# A nanobody against an endospore appendages core domain protein

The target is an endospore appendages core domain-containing protein from Legionellaceae.

Target sequence: MMKQLNILFLTISMLFTAHQAQAMNLDLAPKGDKVLTNNTMWTIHATCHIHASSAKKTIKIHGVKNNSQVNGKSLNAGQTTSMTVYAEKTVQVTAEPGAQVSIMNLSNEAVQAVCST

Starting nanobody, numbered sequentially along its chain: DVQLQASGGGSVQAGGSLRLSCVASQNISEGVSMGWYRQVPGSQRERVALIWLGELVYAGSVEGRFTISRDNAKNSIYLQMNNLKPEDSAVYYCRAQFISAYWGQGTQVTVSS

The predicted pose of the binder on its target:
């Protein structure tokens, strides 16, 4: 029960009241997929700190709705990008209101990201 | 909302084959991952196979024996299950991962020794 609820609540972490810097934990299991969305009425600018082993891992991201950027690369609807993550890499994310992306960890190792605005 | 209808389960002897089908009530973008999960009583659902933007993912225990495929013209995904083993016995569910996951009703697969 809690696993299904935890998957559903990743997008809700941005619903807290005052617009304060909040840490969001994103856990991508080996070959795991998730859908992320900006449910706010403003553009989110986030810095994500990756926690992973030193081996290079590929994350594939697909823009589903509205516009996002990952390290300056656009992810408008239908666009796809891949990025290499490892160790303590930092990733910059911009997501306009209503932006939605689908993401998959293509590696056989878990990847965590802690994102703050 | 999307509705998913899974079918094709049944009983088979070890070494046999079955093909599961899952039909969606509407077209589903390839950017929406779709897959098969299975559950035995007392355990959590586990991912068996997933397809997303042409990427194919399999559980280690079924790799080489199971094949997931997608037919967008029929709004369907399939799971071809070959060389079935008793440990493959479970209720199999299809899933489409939008913001929320949508699940089909389960279809029972029973593999006898």
């Amino acid at each position: 029960m809690m696993k299904q609820l935890n998957i559903l609540f990743l997008t809700i972490s941005m619903l807290f009241t005052a617009h304060q810097a909040q840490a969001m934990n994103l856990d991508l299991a080996p070959k795991g997929d998730k859908v992320l969305t900006n449910n706010t009425m403003w553009t989110i600018h986030a810095t994500c700190h990756i926690h992973a082993s030193s081996a290079k891992k590929t994350i594939k991201i697909h823009g589903v709705k509205n516009n996002s950027q990952v390290n300056g690369k656009s992810l408008n609807a239908g666009q796809t990008t891949s990025m290499t993550v490892y160790a303590e890499k930092t990733v910059q994310v911009t997501a306009e209101p209503g932006a939605q992306v689908s993401i998959m960890n293509l590696s056989n190792e878990a990847v965590q990201a802690v994102c703050s605005t | 909302d999307v509705q998913l209808q899974a079918s094709g389960g049944g009983s088979v002897q070890a070494g046999g084959s079955l093909r599961l089908s899952c039909v969606a009530s509407q077209n589903i973008s390839e950017g929406v991952s779709m897959g098969w999960y299975r559950q035995v009583p007392g355990s959590q659902r586990e991912r068996v196979a997933l397809i997303w933007l042409g990427e194919l993912v399999y559980a280690g225990s079924v790799e080489g024996r199971f094949t997931i495929s997608r037919d967008n013209a029929k709004n369907s995904i399939y799971l071809q299950m070959n060389n079935l083993k008793p440990e493959d016995s479970a209720v199999y569910y299809c899933r489409a991962q939008f913001i929320s996951a949508y699940w089909g009703q389960g279809t029972q697969v029973t593999v006898s020794s």

All structures and binding changes here are computed from modelled interfaces, not measured.

## CDR2 and the contacts around target Asp33

The first step pairs Leu50Ile with Trp52Asn, which probably leaves the binder holding the target far less tightly. In the parent, the best design so far, Leu50 only grazes the target's Asp33 and Met104. Trp52 lies against target Lys60, His62, Ser102, Ile103 and Met104 and hydrogen-bonds to Ser102. The variant yields no reliable pose. Losing the broad indole is the likelier cause, though the swaps are not tested apart.

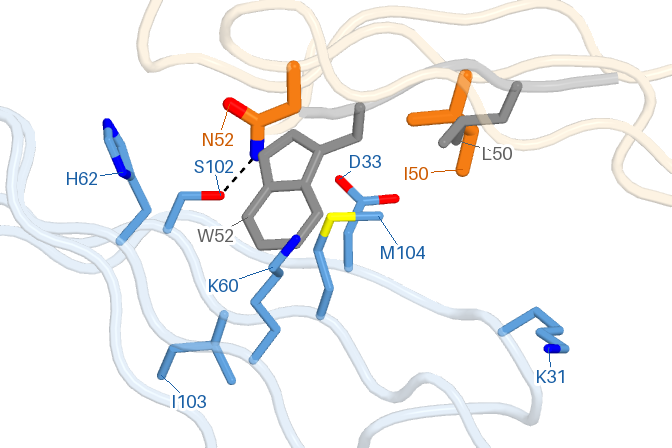
Trp52Asn and Leu50Ile near target Asp33, His62, Ser102 and Met104, with old side chains gray, new ones orange and target residues blue. The close-ups each come from a single predicted structure, whose polar contacts are dashed; the description keeps to bonds found in a majority of the models.

The variant with Ser33Lys and Phe98Trp performs far worse than the parent in prediction. Binder Ser33 hydrogen-bonds to target Asp33. Lysine makes this a salt bridge and adds hydrogen bonds to target Ser102 and the backbone of Lys34 and Ile103. However, the binder loses Arg95's salt bridge to Asp33 and Trp52's bond to Ser102, so lysine may simply take over its neighbours' partners. Position 98 only brushes target Val35 with either ring.

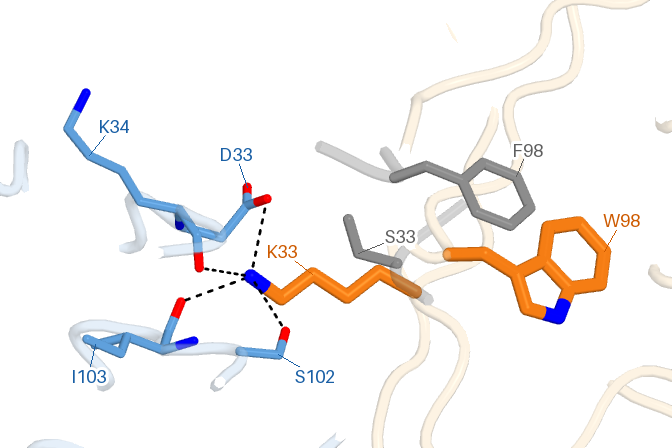
Ser33Lys and Phe98Trp with target Asp33, Lys34, Ser102 and Ile103.

For Val57Phe with Ser100Phe, predicted binding is sharply down. Phe57 keeps valine's contacts with target Lys31 and Met104 and reaches Leu106, while binder position 100 has no lasting contact before or after. Elsewhere, Trp52, Glu55 and Ile99 each lose some packing, which suggests that the added bulk unsettles the fit.

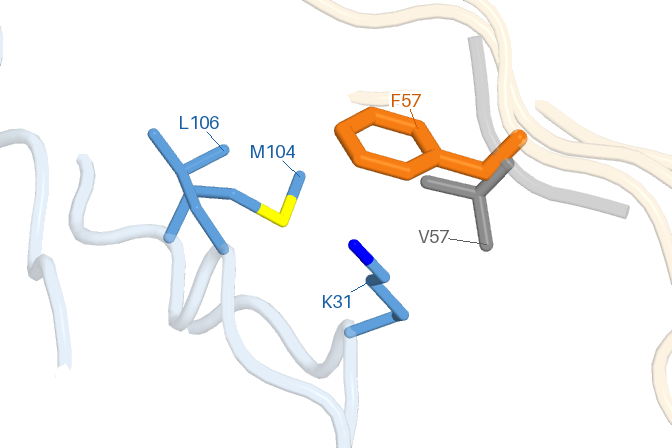
Val57Phe with target Lys31, Met104 and Leu106.

## The side chains facing target Lys60, His62 and Met104

The computed verdict on Leu53Val with Ile99Val is an improved binder. Val53, in CDR2, rests on target His62 as leucine does. In CDR3, Val99 trades isoleucine's packing on target Gln100 for light touches on Val35, Thr37 and Gln100. Binder Glu55 gains packing on target Lys60. The shorter side chains may let the loops settle more easily, and both carry forward.

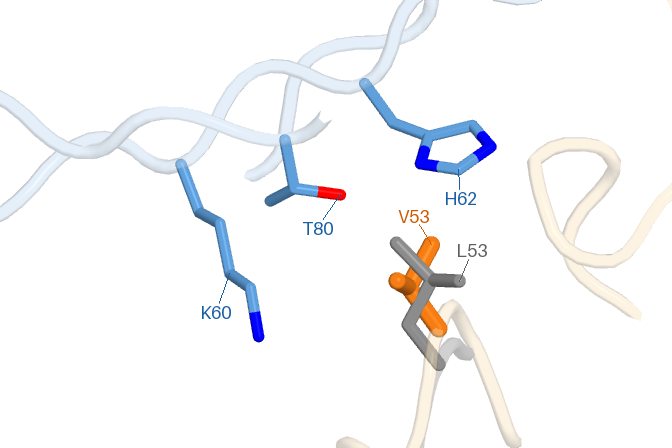
Leu53Val with target Lys60, His62 and Thr80.

With Trp52Phe and Val99Ser in place, the binder is predicted to underperform the parent. Phenylalanine keeps much of the indole's packing but loses target His62 and, lacking a ring NH, the hydrogen bond to Ser102. Ser99 bonds to target Gln100, and smaller gains appear elsewhere, but these apparently do not compensate.

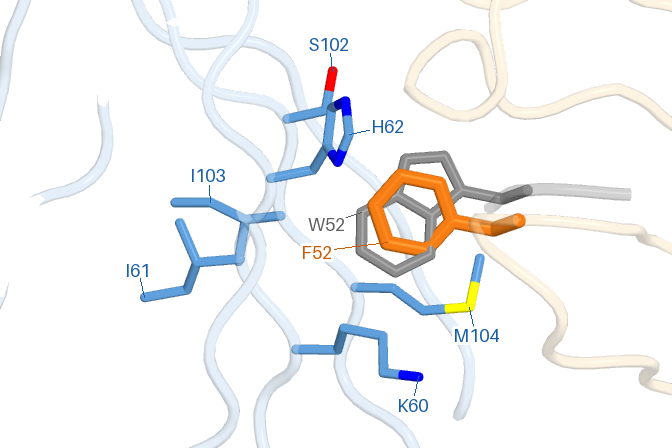
Trp52Phe with target Lys60, His62, Ser102, Ile103 and Met104.

Glu55Thr with Val57Ile seems, in the model, to help binding. Thr55 gives up glutamate's packing and salt bridge with target Lys60 and only skims Leu106. Ile57 packs on target Met104 as well as Lys31, where the parent's valine reaches only Lys31, although Trp52 loses target Ile103. Better nonpolar contact may outweigh the salt bridge, since such bonds are often weak when exposed to water. Both swaps enter the parent.

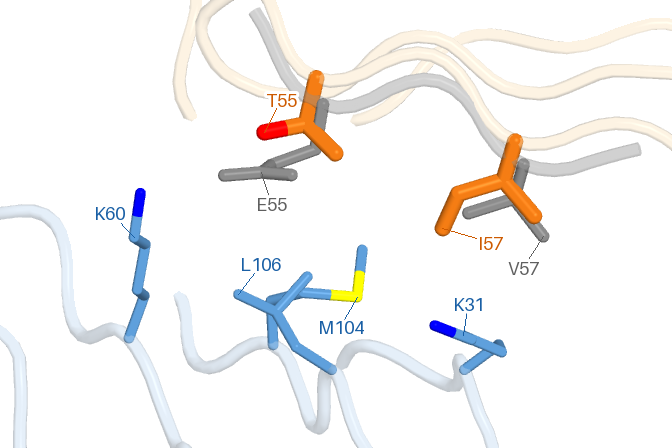
Glu55Thr and Val57Ile with target Lys31, Lys60, Met104 and Leu106.

## The surface around target Asp33 and Val35

Ser33Tyr with Gln97Tyr probably leaves the binder much more loosely attached. In place of serine's hydrogen bond to target Asp33, Tyr33 packs on Asp33, Ser102 and Met104 and bonds to the backbone of Lys34 and Ile103. Tyr97 keeps glutamine's faint touch on Asp33 but not on Val35. The contacts, richer overall, do not explain the drop, though covering a carboxylate with a ring could be costly.

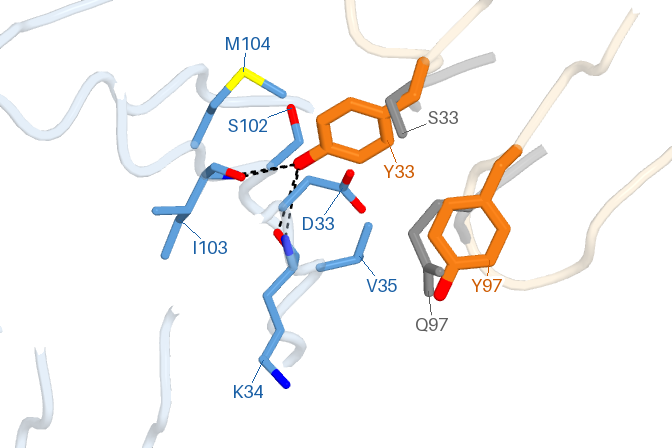
Ser33Tyr and Gln97Tyr with target Asp33, Val35, Ser102 and Met104.

The variant with Ser33Asp and Val99Leu is predicted to fare far worse than the parent. Binder Ser33 bonds to target Asp33, and Val99 by now packs on target Val35. After the swaps, no dependable pose emerges. Repulsion between facing aspartates is a plausible cause, but leucine's different shape may also contribute.

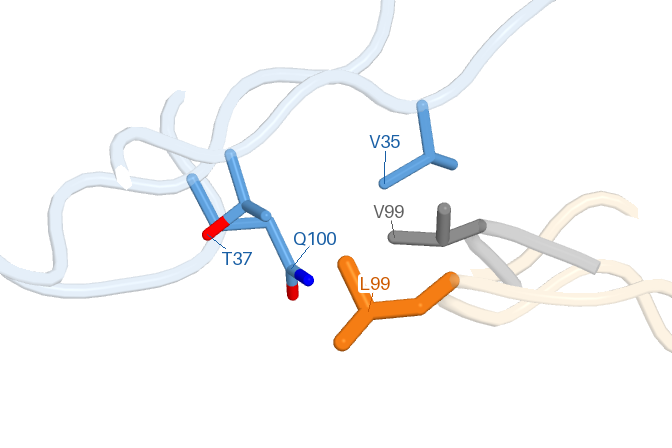
Val99Leu, laid onto the parent's pose, with target Val35, Thr37 and Gln100.

For Leu50Arg with Ile57Gln, expected binding falls steeply. Where leucine makes only glancing contact, Arg50 forms a salt bridge with target Asp33, packs on Met104 and bonds to the backbone of Lys31. The binder's framework Arg47 loses its own bond to that backbone. Gln57 gives up isoleucine's packing and merely grazes target Lys31 and Leu106. The new polar contacts seem a poor exchange for those lost.

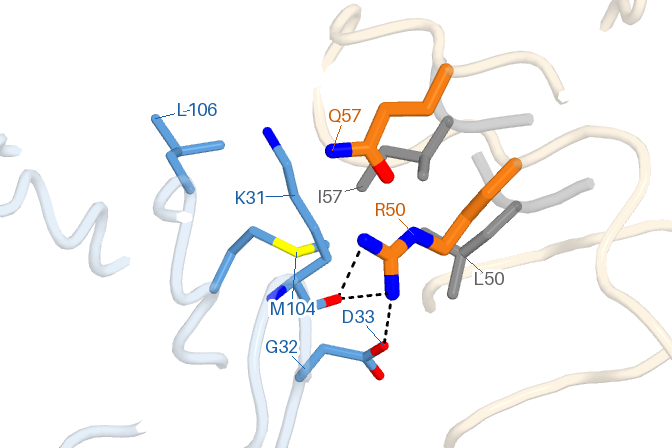
Leu50Arg and Ile57Gln with target Lys31, Asp33, Met104 and Leu106.

## The loops beside target His62 and Val64

The computed verdict on Ser29Lys with Val53Ile is an impaired binder. In CDR1, Ser29 lightly touches target His62 and Val64, and lysine touches only Val64. Ile53 rests on His62 just as valine does. Such small changes in contact do not account for the decline.

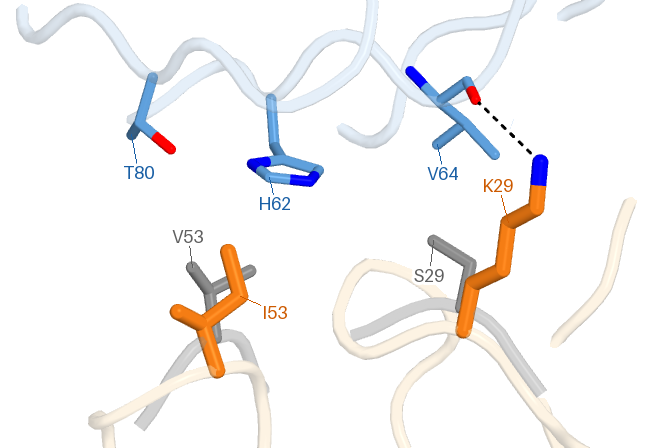
Val53Ile and Ser29Lys with target His62, Val64 and Thr80.

With Gly31Ala and Phe98Leu in place, the binder is predicted to outperform the parent. The pose shifts. Ala31 loses glycine's backbone hydrogen bond to target Ser102 and has no stable contact, while Leu98 brushes target Val64 and Gln100 instead of Val35. Binder Val32 now packs on target His62 and Val64, and Arg47 forms a salt bridge with target Asp33 as Ser33 lets go of it. The benefit seems to come from this reseating, and both swaps carry forward.

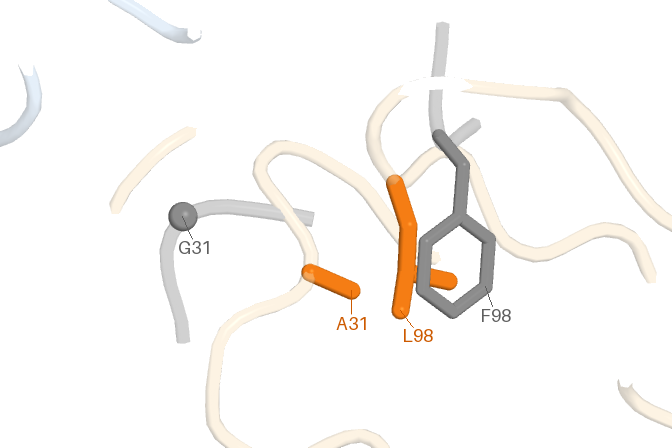
Gly31Ala and Phe98Leu, with the old binder laid onto the new pose and no target residue near enough to draw.

Val53Gln with Leu98Glu seems, in the model, to hurt binding badly. Gln53 still packs on target His62, but Glu98 leaves Val64 and Gln100 for a slight touch on Val35. Binder Val32 loses target Val64, and Val99 loses the backbone hydrogen bond it makes to Gln100 in this parent. The polar replacements may disturb the new seating.

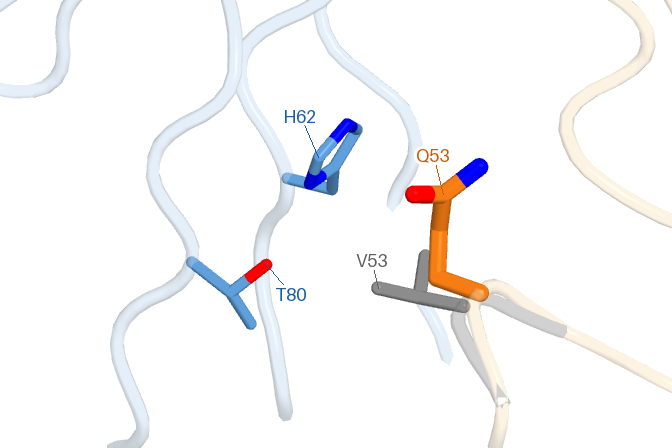
Val53Gln with target His62 and Thr80.

## The central strands of the target

Ser33Lys with Val99Ile probably weakens the binder's hold greatly. Serine now barely reaches target Asp33, whereas lysine forms a salt bridge with it, packs on Met104 and bonds to Ser102. But the pose moves, binder Val32 comes off target His62 and Val64, and Ile99 lacks valine's backbone bond to Gln100. As before, lysine's gains coincide with losses nearby.

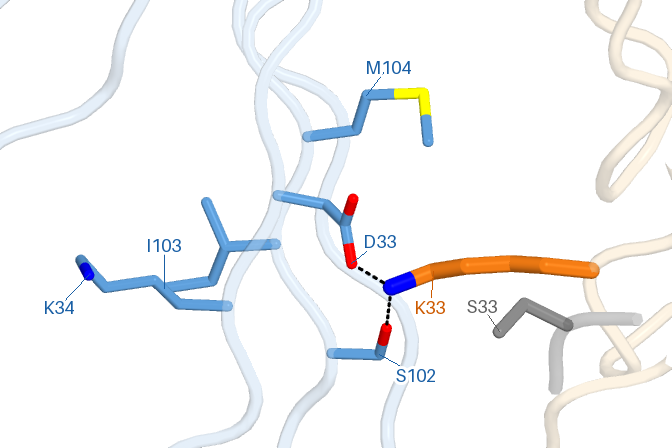
Ser33Lys with target Asp33, Lys34, Ser102, Ile103 and Met104.

The variant with Val32Pro and Trp52Phe performs far below the parent in prediction. Val32 packs on target His62, Val64 and Ser102, and proline keeps only His62. Phe52 picks up target Ile103 but again loses His62 and the bond to Ser102. Both swaps thin the contact with the same patch, which may explain the size of the loss.

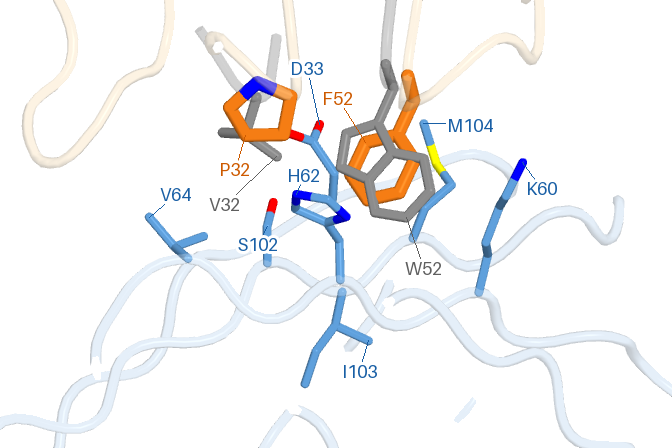
Trp52Phe and Val32Pro with target Lys60, His62, Val64, Ser102 and Met104.

For Ile57Gly with Gln97Asn, modelled binding is far down. Glycine has no side chain to pack on target Lys31 and Met104, and Asn97 exchanges glutamine's packing on target Val35 for a hydrogen bond to Asp33. The pose shifts, and binder Ser33 and Arg95 engage target Asp33 in place of Arg47. Val32 also loses target His62, and Val99 its bond to Gln100. Extra bonds to the aspartate apparently cannot replace the lost packing.

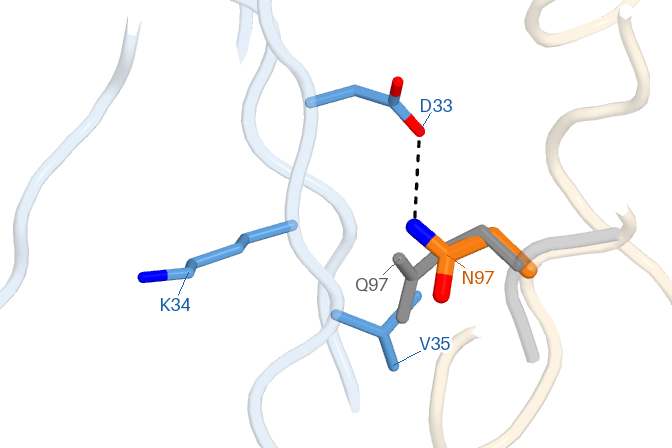
Gln97Asn, with the old binder laid onto the new pose, beside target Asp33, Lys34 and Val35.

The computed verdict on Ser33Phe with Leu50Asp is a severely impaired binder. Both original residues lightly touch target Asp33, and Leu50 also touches Met104. The variant has no trustworthy pose, perhaps because it puts a bulky ring and a like charge beside that aspartate.

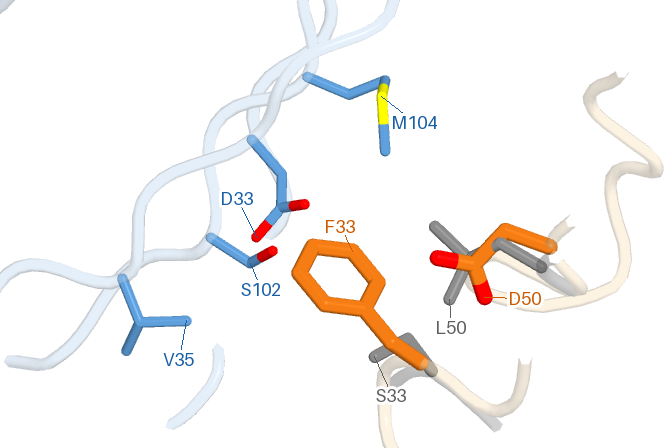
Ser33Phe and Leu50Asp with target Asp33, Val35, Ser102 and Met104.

## The whole interface

The best design carries Gly31Ala, Leu53Val, Glu55Thr, Val57Ile, Phe98Leu and Ile99Val. It is predicted to bind far better than the starting nanobody, and its interface is modelled with confidence.

Final sequence: DVQLQASGGGSVQAGGSLRLSCVASQNISEAVSMGWYRQVPGSQRERVALIWVGTLIYAGSVEGRFTISRDNAKNSIYLQMNNLKPEDSAVYYCRAQLVSAYWGQGTQVTVSS

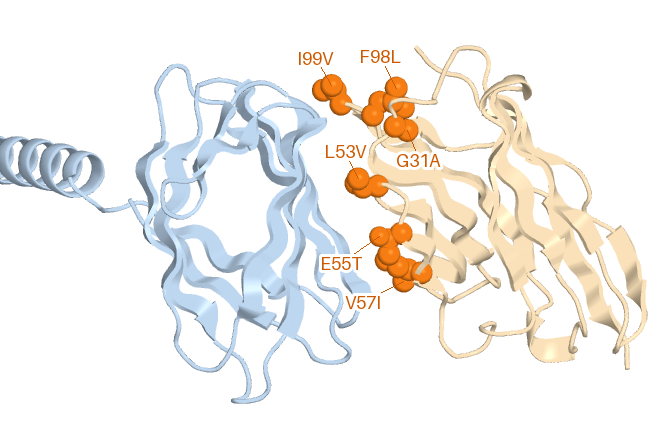
The final complex, with the target pale blue, the binder pale orange and side chains that differ from the start as orange spheres.

The swaps all come in pairs, so each preference is an inference. The predictions favor tryptophan at binder position 52, spanning target Asp33, Lys60, His62, Ser102 and Met104 and hydrogen-bonding to Ser102. Around it they favor compact aliphatic side chains: Val32 on target His62, Val64 and Ser102, Val53 on His62, and Ile57 on Lys31 and Met104. Binder Arg47 supplies the charge for target Asp33 and bonds to the backbone of Lys31. In CDR3, Gln97 rests on target Val35, and Val99 bonds through its backbone to Gln100. Ala31 and Leu98 accompany the favored pose with little direct contact, and a salt bridge to target Lys60 appears dispensable.

The predictions also favor keeping Ser33 and Leu50, since every variant that changes either fares far worse, even with a new salt bridge. They argue against bulk or added charge at those positions, a smaller side chain at 52, and an aromatic, polar or missing side chain at 57.